The target was a DUF2513 domain-containing protein from Pseudomonas.

Target sequence: MKRNWNYIKALLEQVEQANRKGILQEHALNVALGHDIHDPAKKEQATHALQLIVKEAFVESTVDASGVETLISLTWRGHDLLDDMRANVARYEFKHFH

Starting antibody Fv: VH: QVQLQESGPGLVKPSETLSLTCTVSGFSSSFHPYHWVRQAPGKGLEWLGVITPTGRTYYNTPFTSRLTISVDTSKNQFSLKLSSVTAADTAVYYCARLESKALEHWGQGTLVTVSS VL: EIVLTQSPDFQSVTPKEKVTITCRASQSVNNKLHWYQQKPDQSPKLLIKHVSESVSGIPSRFSGSGSGTDFTLTINSLEAEDAATYYCQQMYELPPTFGQGTKLEIK

The predicted pose of the binder on its target:
Amino acid sequence: MKRNWNYIKALLEQVEQANRKGILQEHALNVALGHDIHDPAKKEQATHALQLIVKEAFVESTVDASGVETLISLTWRGHDLLDDMRANVARYEFKHFH
Amino acid sequence: QVQLQESGPGLVKPSETLSLTCTVSGFSSSFHPYHWVRQAPGKGLEWLGVITPTGRTYYNTPFTSRLTISVDTSKNQFSLKLSSVTAADTAVYYCARLESKALEHWGQGTLVTVSS
Amino acid sequence: EIVLTQSPDFQSVTPKEKVTITCRASQSVNNKLHWYQQKPDQSPKLLIKHVSESVSGIPSRFSGSGSGTDFTLTINSLEAEDAATYYCQQMYELPPTFGQGTKLEIK
């Protein structure tokens, strides 16, 4: 599955905007999907984007005893990626979400 | 609303692998942790493990070498495989979905008997 | 692993009476303590979450209280349909654990 740069950027922005307690991964996904939340293909792409940013350590995350994941903060690498995406829009294929 | 249904063979021979599927239907299921819990006849509830929305798994200590939980997101299905079963694994097996940090939705359960 | 000990194991009760069931944790579970009801041949059903939070569709006669290590489920004015086994569960640390259960029967 290809990287969806629009979902990656949206998820990183949600983490950047979060307070010191972070953001629940479910809430971040709901916000990133918006109107697409009922589209199974889009949900799979957004979940894949979340898996990538966690696996590649663009965000710090925790999991609780119930299996709920919280995205705590952007790592230094996460900030660098988001800054690069903002400075180099043409380099990344973005689809605007409304 | 959300419905969970376990399915799989009701009888498994000792030393073989118990394999179950939890099928999720109804209102959205894709961003919740899913748990597996079992109950031996006449006994209490025993937690087996959880799979998170990002695919991470955590297993109860006695089962770490025998238990695999997986997901097929295209089918909205969660699978449980328990290898090398004995009579002690005879139980009703439940899948359950976490919501608001508690197990709000449970399947009906399926009895698996381990017998020669 | 956090052990949850329920009391009593079994209780025979009369309708319209108040019933209390206790759950004691071997260490603090903060507010990560939930209660489930299981009727014969049925799946467990969530009654109370986070010690005392109500669950949609659950009769108001069910309530929870407690903190830290000592928790109580209360059924005000018991009804015949409340004959079931009740379990507490902690989700404070892995692995989540259940109490051994409390069976209520109607006299």
């Amino acid at each position: 599955m290809k990287r969806n740069w629009n979902y990656i950027k949206a998820l990183l922005e949600q983490v950047e905007q979060a307070n010191r307690k972070g953001i629940l991964q479910e809430h971040a996904l709901n916000v990133a999907l918006g109107h697409d939340i009922h589209d199974p293909a889009k949900k799979e792409q957004a979940t894949h984007a979340l898996q990538l940013i966690v696996k590649e350590a663009f965000v710090e995350s925790t999991v609780d005893a119930s299996g709920v994941e919280t995205l705590i903060s952007l790592t230094w690498r996460g900030h660098d990626l988001l800054d690069d995406m903002r400075a180099n829009v043409a380099r990344y294929e973005f689809k605007h979400f409304h | 609303q959300v419905q969970l249904q376990e399915s799989g063979p009701g009888l498994v021979k000792p030393s073989e692998t118990l394999s179950l599927t939890c099928t999720v239907s109804g209102f959205s299921s894709s961003f919740h942790p899913y748990h597996w819990v079992r109950q031996a006849p006449g006994k209490g509830l025993e937690w087996l493990g959880v799979i998170t929305p990002t695919g991470r798994t955590y297993y109860n200590t006695p089962f770490t070498s025998r238990l695999t939980i997986s997901v097929d997101t295209s089918k909205n299905q969660f699978s449980l495989k328990l290898s090398s079963v004995t009579a002690a694994d005879t139980a009703v097996y439940y899948c359950a979905r976490l919501e608001s940090k508690a197990l709000e939705h449970w399947g009906q359960g399926t009895l698996v008997t381990v017998s020669s | 692993e956090i052990v949850l000990t329920q009391s009593p194991d079994f209780q025979s009760v009369t309708p319209k009476e108040k019933v209390t069931i206790t759950c004691r944790a071997s260490q603090s579970v903060n507010n990560k303590l939930h209660w489930y009801q299981q009727k014969p041949d049925q799946s467990p059903k969530l009654l109370i979450k986070h010690v005392s939070e109500s669950v949609s569709g659950i009769p108001s006669r069910f309530s929870g209280s407690g903190s830290g290590t000592d928790f109580t489920l209360t059924i005000n004015s018991l009804e015949a349909e409340d004959a079931a086994t009740y379990y507490c569960q902690q989700m404070y640390e892995l692995p989540p654990t259940f109490g051994q259960g409390t069976k209520l029967e109607i006299k």

All structures and binding outcomes here were predicted by computer, and none was measured.

The first trial made heavy-chain p.Pro53Leu and p.Thr54His in CDR-H2 (numbering each chain sequentially). Pro53 had touched target Gln25, while Thr54 had met target Leu50 and hydrogen-bonded to Glu69. Computed binding went down. His54 bonded to target Gln25, Gln51 and Glu69, but heavy-chain Arg56 lost its salt bridge to Glu69, which perhaps outweighed those gains.

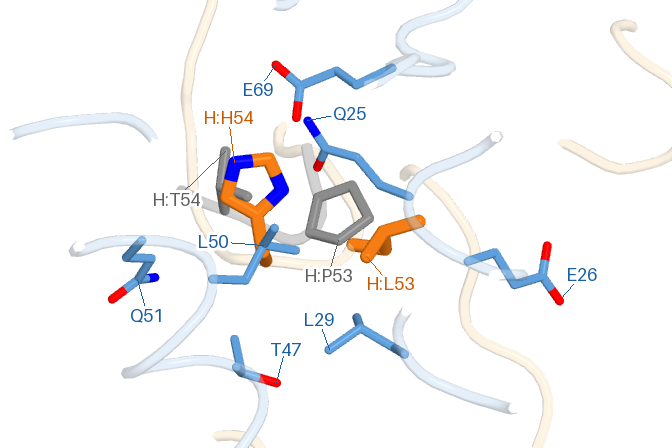
Heavy-chain p.Pro53Leu and p.Thr54His appear near target Gln25 and Glu69, with old side chains gray, new ones orange and target residues blue. Here and below, any dashes link polar atoms that lie close in one sampled model; the discussion ignores those that don't recur across predictions.

The second trial paired heavy-chain p.Pro53Asp, beside target Gln25, with p.Arg56Gly, at the bridge to Glu69. Predicted binding was sharply reduced. Neither new residue could be placed reliably, so contacts offered no explanation.

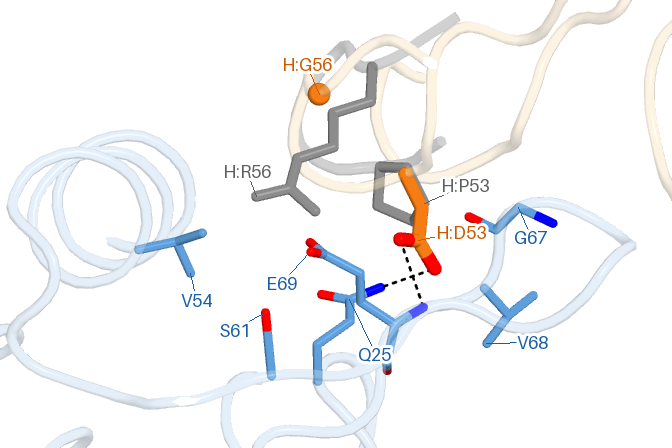
Heavy-chain p.Pro53Asp and p.Arg56Gly appear with target Gln25 and Glu69.

Trial three combined heavy-chain p.Phe31Tyr and p.Pro53Glu. Phe31, in CDR-H1, had rested against the target's helical residues Glu26, Leu29, Leu33 and Lys43, and Pro53 against Gln25. This was expected to be a weaker binder. Glu53 hydrogen-bonded to Gln25, but Tyr31 kept only Leu29 and Lys43. Added polarity at either site may have been costly.

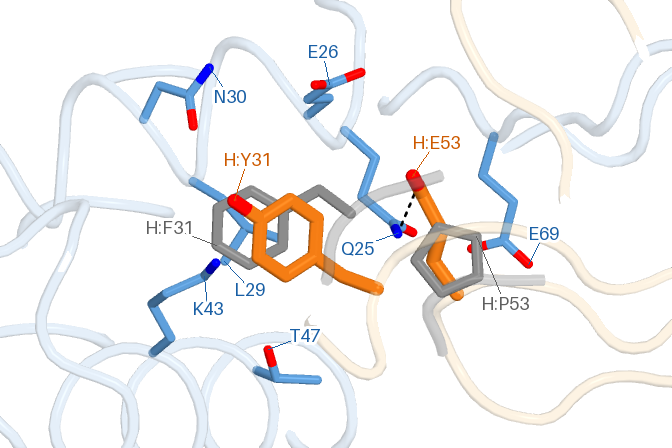
Heavy-chain p.Phe31Tyr and p.Pro53Glu are shown with target Gln25, Leu29 and Lys43.

Trial four made heavy-chain p.Arg56Lys, at the bridge to target Glu69, and p.Leu98Val, where CDR-H3 met target Ser66. Predicted binding improved, and both swaps were carried forward. Lys56 kept the bridge and added a hydrogen bond to Ser61 on a target strand, while Val98 and now heavy-chain Pro33 touched Ser66. Lysine's compact charged tip may have suited the site, though neither swap was tested alone.

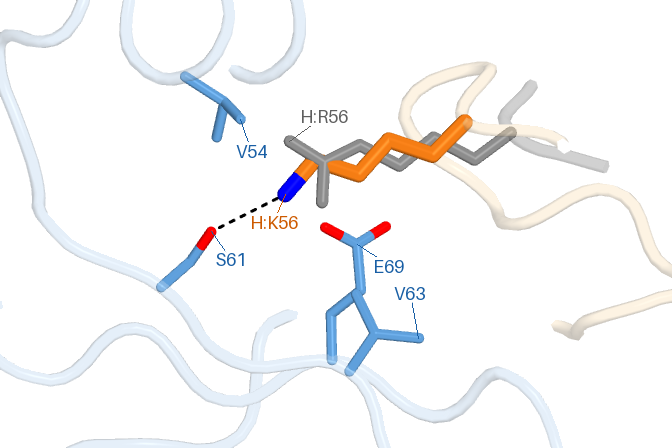
Heavy-chain p.Arg56Lys is drawn with target Ser61 and Glu69.

Next came heavy-chain p.His35Tyr and p.Lys56Glu. His35 had hydrogen-bonded to the backbone of target Ser66, and Lys56 had held Ser61 and Glu69. Computed binding fell far below that of the best design so far. Tyr35 bonded to the target's Ala65 backbone instead, Glu56 only grazed Glu69, and heavy-chain Phe31 and Pro53 lost backbone hydrogen bonds to target Gln25 and Gln51. Repulsion between the glutamates probably contributed.

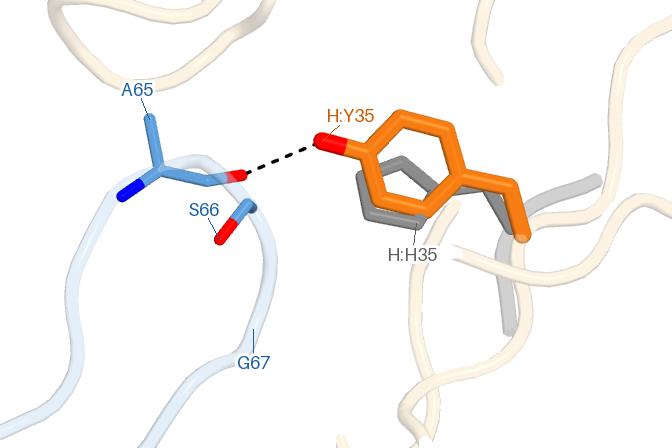
Heavy-chain p.His35Tyr appears beside target Ala65 and Ser66.

Trial six made heavy-chain p.Ser30Gln and p.Lys101Ser. Ser30 had brushed target Lys43 and Thr47, while Lys101, in CDR-H3, had formed a salt bridge with target Asp64 and leaned on Val68. Predicted binding was essentially unchanged. Ser101 gave up both contacts, while Gln30 settled against Thr47 and light-chain Met91 reached target Ala65. Either that bridge mattered little or the gains offset it.

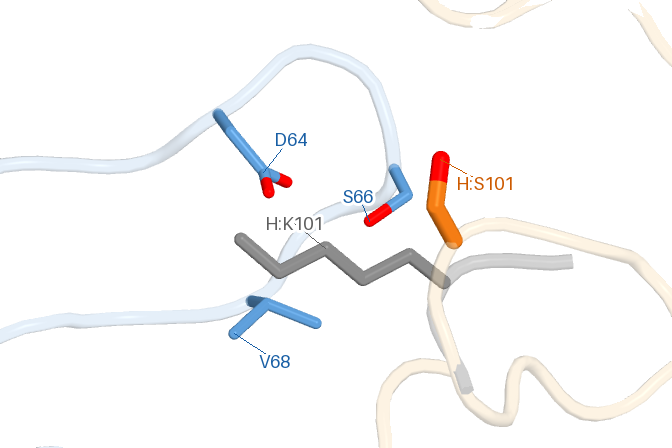
Heavy-chain p.Lys101Ser is shown with target Asp64, Ser66 and Val68.

Trial seven combined heavy-chain p.Ser29Glu, at the fringe of target Lys43, with p.Lys101Trp, at the Asp64 and Val68 contacts. Computed binding held level. Glu29 met target His38, and Trp101 hydrogen-bonded to Asp64 while covering target Leu24 and Val68, perhaps trading charge pairing for nonpolar contact.

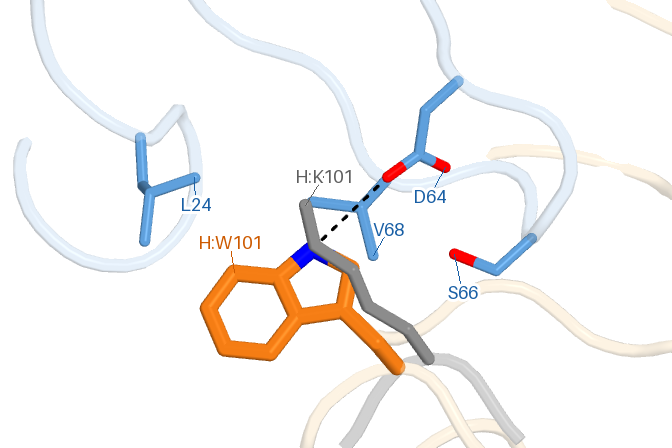
Heavy-chain p.Lys101Trp appears among target Leu24, Asp64 and Val68.

In trial eight, heavy-chain p.His35Thr and p.Lys56Phe replaced the partners of target Ser66, Ser61 and Glu69. The pair was expected to hurt. Thr35 made no lasting contact, and Phe56 lay against target Val63, which heavy-chain Tyr58 no longer touched. A nonpolar contact apparently could not replace the lost polar bonds.

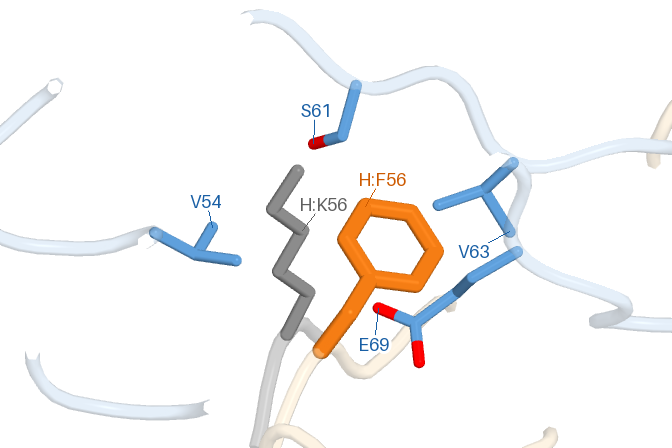
Heavy-chain p.Lys56Phe is drawn with target Val63 and Glu69.

Trial nine made heavy-chain p.Phe27Trp and p.Pro53Asn. Phe27 had lacked a stable target contact, while Pro53 had touched target Gln25 and bonded through its backbone to Gln51. Predicted binding was reduced. Trp27 skimmed target Lys43, and Asn53 hydrogen-bonded to Gln25 as heavy-chain Phe31 lost its own bond there, suggesting competition for that partner.

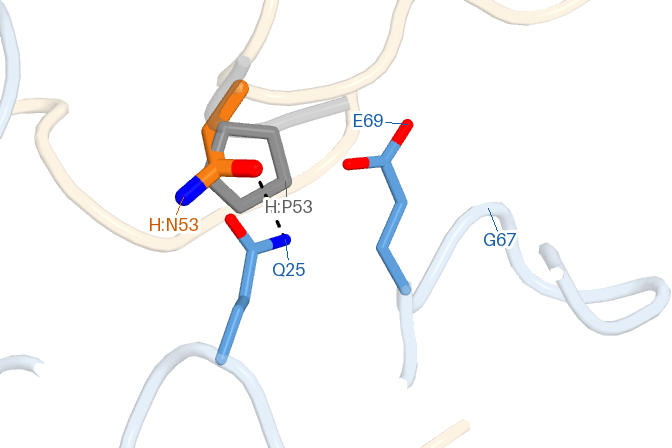
Heavy-chain p.Pro53Asn appears near target Gln25.

Trial ten introduced heavy-chain p.Ser30Glu and p.Gly55Asn. Ser30 had lightly touched target Lys43 and Thr47, as Gly55 had Gln51. Computed binding hardly moved. Asn55 stayed marginal, and Glu30 formed a salt bridge with Lys43, possibly too exposed to water to add much.

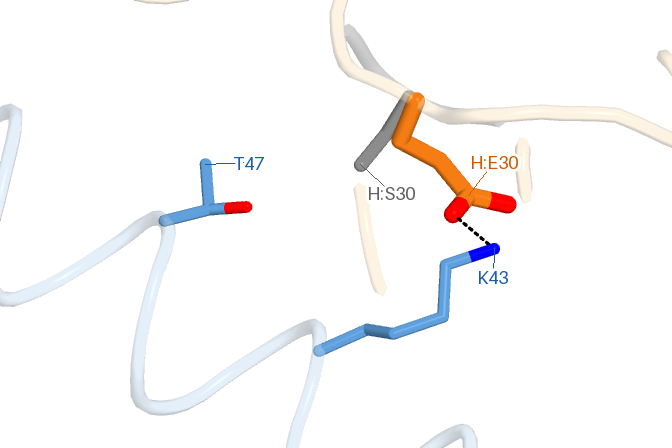
Heavy-chain p.Ser30Glu is shown with target Lys43 and Thr47.

Trial eleven paired heavy-chain p.Phe31Ile with light-chain p.Met91Leu. Phe31 had spread across the target's helical patch and Ile37, and Met91, in CDR-L3, had touched target Ser66. The prediction was about even with the best design so far. Ile31 kept only the backbone bond to target Gln25, Leu91 still met Ser66, and heavy-chain Thr52 gained target Val63. The ring seemed less essential than its footprint suggested.

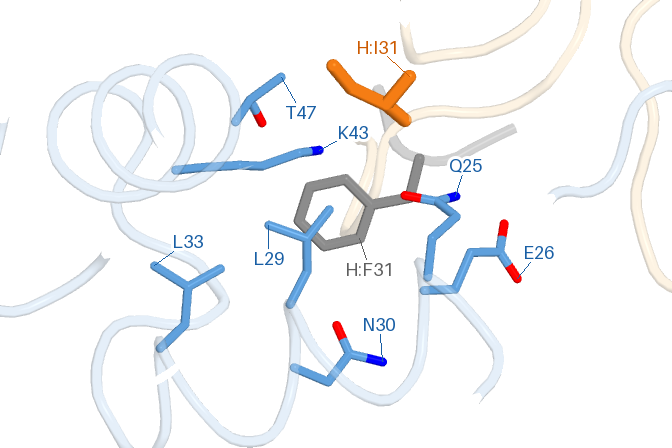
Heavy-chain p.Phe31Ile appears with target Gln25, Leu29 and Leu33.

Trial twelve made heavy-chain p.Ser28Glu, where serine had grazed target Lys43, and p.Lys101Tyr, at the Asp64 bridge. Predicted binding stayed about the same. Glu28 rested against Lys43, and Tyr101 kept only target Val68, again suggesting that this bridge was dispensable.

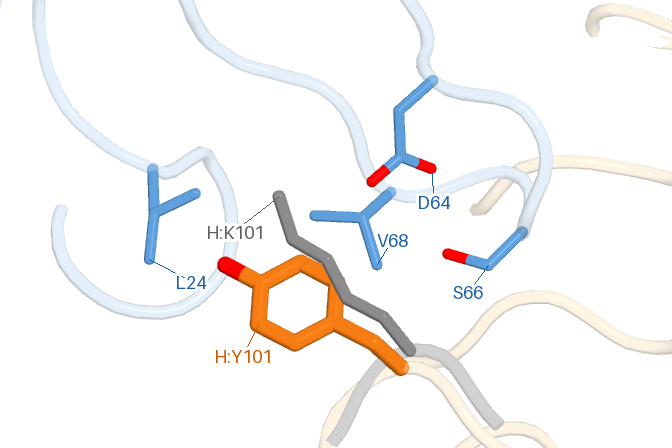
Heavy-chain p.Lys101Tyr is drawn with target Asp64 and Val68.

Trial thirteen brought light-chain p.Glu93Leu and p.Leu94Asn. Both old residues had touched target Ala65, Glu93 only faintly. The swaps were expected neither to help nor to hurt. The new residues made the same contacts, which probably explained the tie.

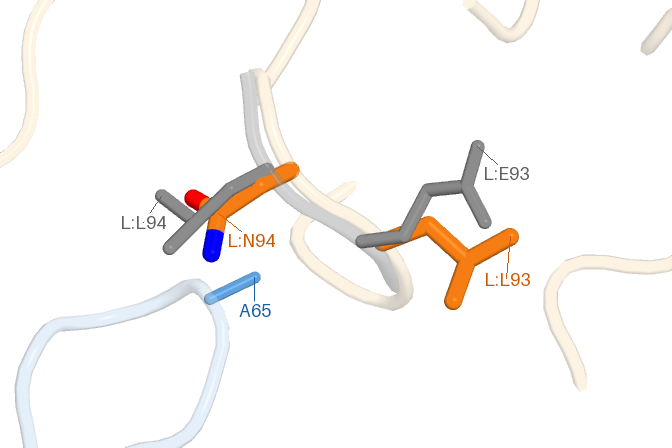
Light-chain p.Glu93Leu and p.Leu94Asn appear beside target Ala65.

Trial fourteen combined heavy-chain p.Phe31Trp, on the target's helical patch, with light-chain p.Leu94Arg, at target Ala65. This was expected to be a stronger binder, and it became the best design so far. Trp31 retained the patch and added a hydrogen bond to target Thr47, while Arg94 bonded to the backbone of target Val63 and Asp64. Both new side chains could donate hydrogen bonds, unlike the old ones, and either may have supplied the gain.

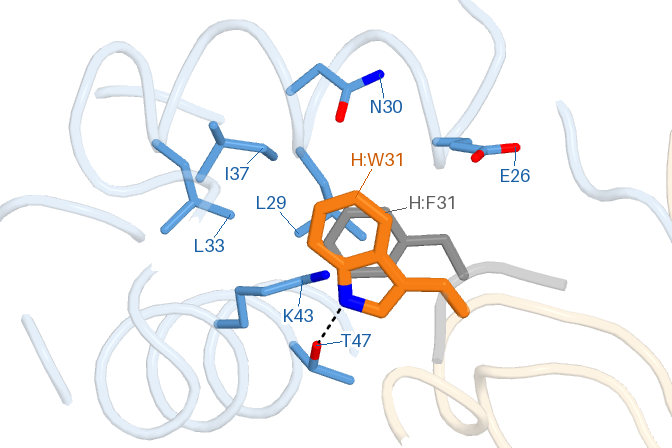
Heavy-chain p.Phe31Trp is shown among target Leu29, Leu33, Lys43 and Thr47.

Trial fifteen made light-chain p.Met91Thr, at target Ser66, and p.Arg94Trp, at those backbone bonds. Computed binding was little changed. Thr91 still touched Ser66, though heavy-chain Pro33 and Val98 no longer did. Trp94 kept the bond to target Val63 and lay along Val63, Asp64 and Ala65, so a donor may have mattered more there than a charge.

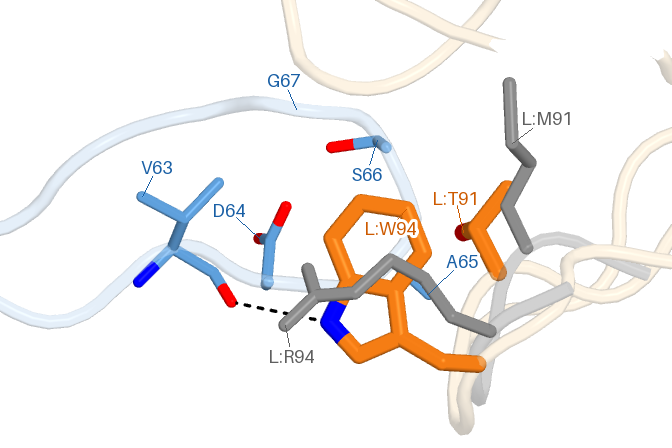
Light-chain p.Met91Thr and p.Arg94Trp appear along target Val63 through Gly67.

Trial sixteen made heavy-chain p.Trp31Met and p.Pro33Ala. Trp31 had covered the target's helical patch, and Pro33 had touched target Ser66, Gly67 and Val68. Predicted binding held steady. Met31 kept just target Leu29 and the backbone bond to Gln25, and Ala33 just Gly67. The contacts did not explain why so much could be given up.

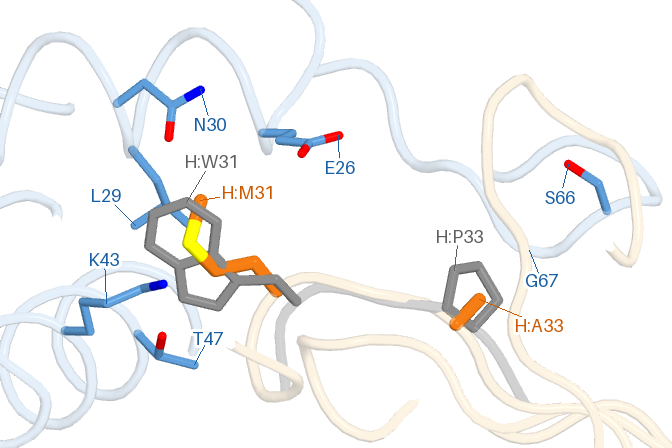
Heavy-chain p.Trp31Met and p.Pro33Ala are drawn with target Leu29 and Gly67.

Trial seventeen introduced heavy-chain p.His35Ser and p.Lys56Ser, at the bonds to target Ser66, Ser61 and Glu69. The model scored below the best design so far. Neither serine engaged the target consistently, probably being too short. New contacts elsewhere, including a hydrogen bond from heavy-chain Ser30 to target Thr47, apparently fell short of compensating.

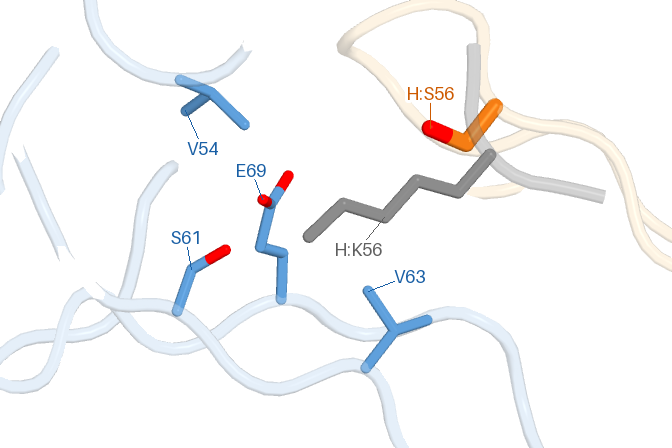
Heavy-chain p.Lys56Ser appears with target Ser61 and Glu69.

Trial eighteen made heavy-chain p.Pro53Val and p.Gly55Leu. Pro53 had engaged target Gln25 and Gln51, while Gly55 by then had no persistent partner. Computed binding went up, and both swaps were kept. Val53 preserved proline's contacts, and Leu55 lay against Gln51. That added surface plausibly helped, although valine's share could not be separated.

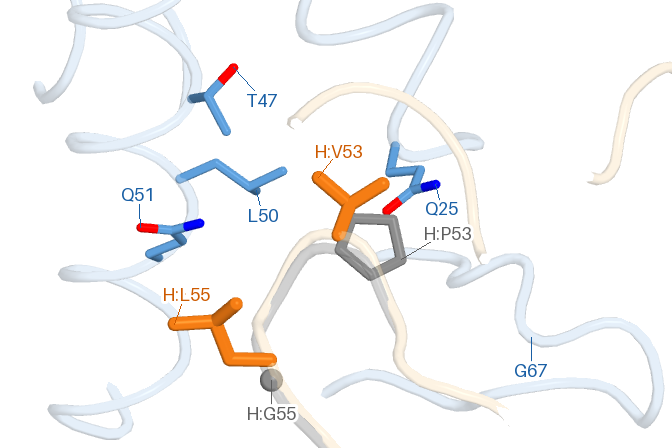
Heavy-chain p.Pro53Val and p.Gly55Leu are shown with target Gln25 and Gln51.

That design was the best overall and was expected to be a far stronger binder than the start. It carried heavy-chain p.Phe31Trp, p.Pro53Val, p.Gly55Leu, p.Arg56Lys and p.Leu98Val, plus light-chain p.Leu94Arg.

Final sequence: VH: QVQLQESGPGLVKPSETLSLTCTVSGFSSSWHPYHWVRQAPGKGLEWLGVITVTLKTYYNTPFTSRLTISVDTSKNQFSLKLSSVTAADTAVYYCARVESKALEHWGQGTLVTVSS VL: EIVLTQSPDFQSVTPKEKVTITCRASQSVNNKLHWYQQKPDQSPKLLIKHVSESVSGIPSRFSGSGSGTDFTLTINSLEAEDAATYYCQQMYERPPTFGQGTKLEIK

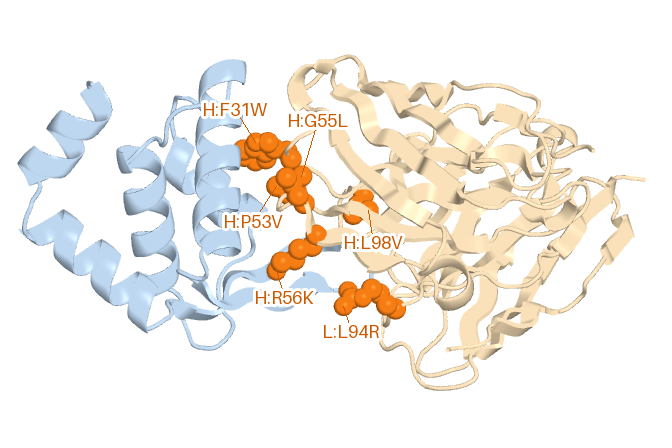
The whole final complex shows the target in pale blue and the binder in pale orange, with changed side chains as orange spheres.

The predictions favored a positive residue at heavy-chain 56, facing target Glu69, with heavy-chain Thr54 bonded to the same glutamate and His35 to the target's Ser66 backbone. They also favored heavy-chain Val53 and Leu55 against target Gln25 and Gln51, and a long hydrogen-bond donor at light-chain 94 reaching the target's Val63 backbone. Tryptophan at heavy-chain 31 covered the target's helices most fully, but smaller nonpolar residues were tolerated, and heavy-chain 101 and light-chain 91 accepted varied chemistry.

Because swaps always came in pairs, blame for any single one remained an inference. Still, the predictions consistently disfavored designs that put an acidic or polar side chain at heavy-chain 53, replaced heavy-chain His35, or removed the positive charge at heavy-chain 56.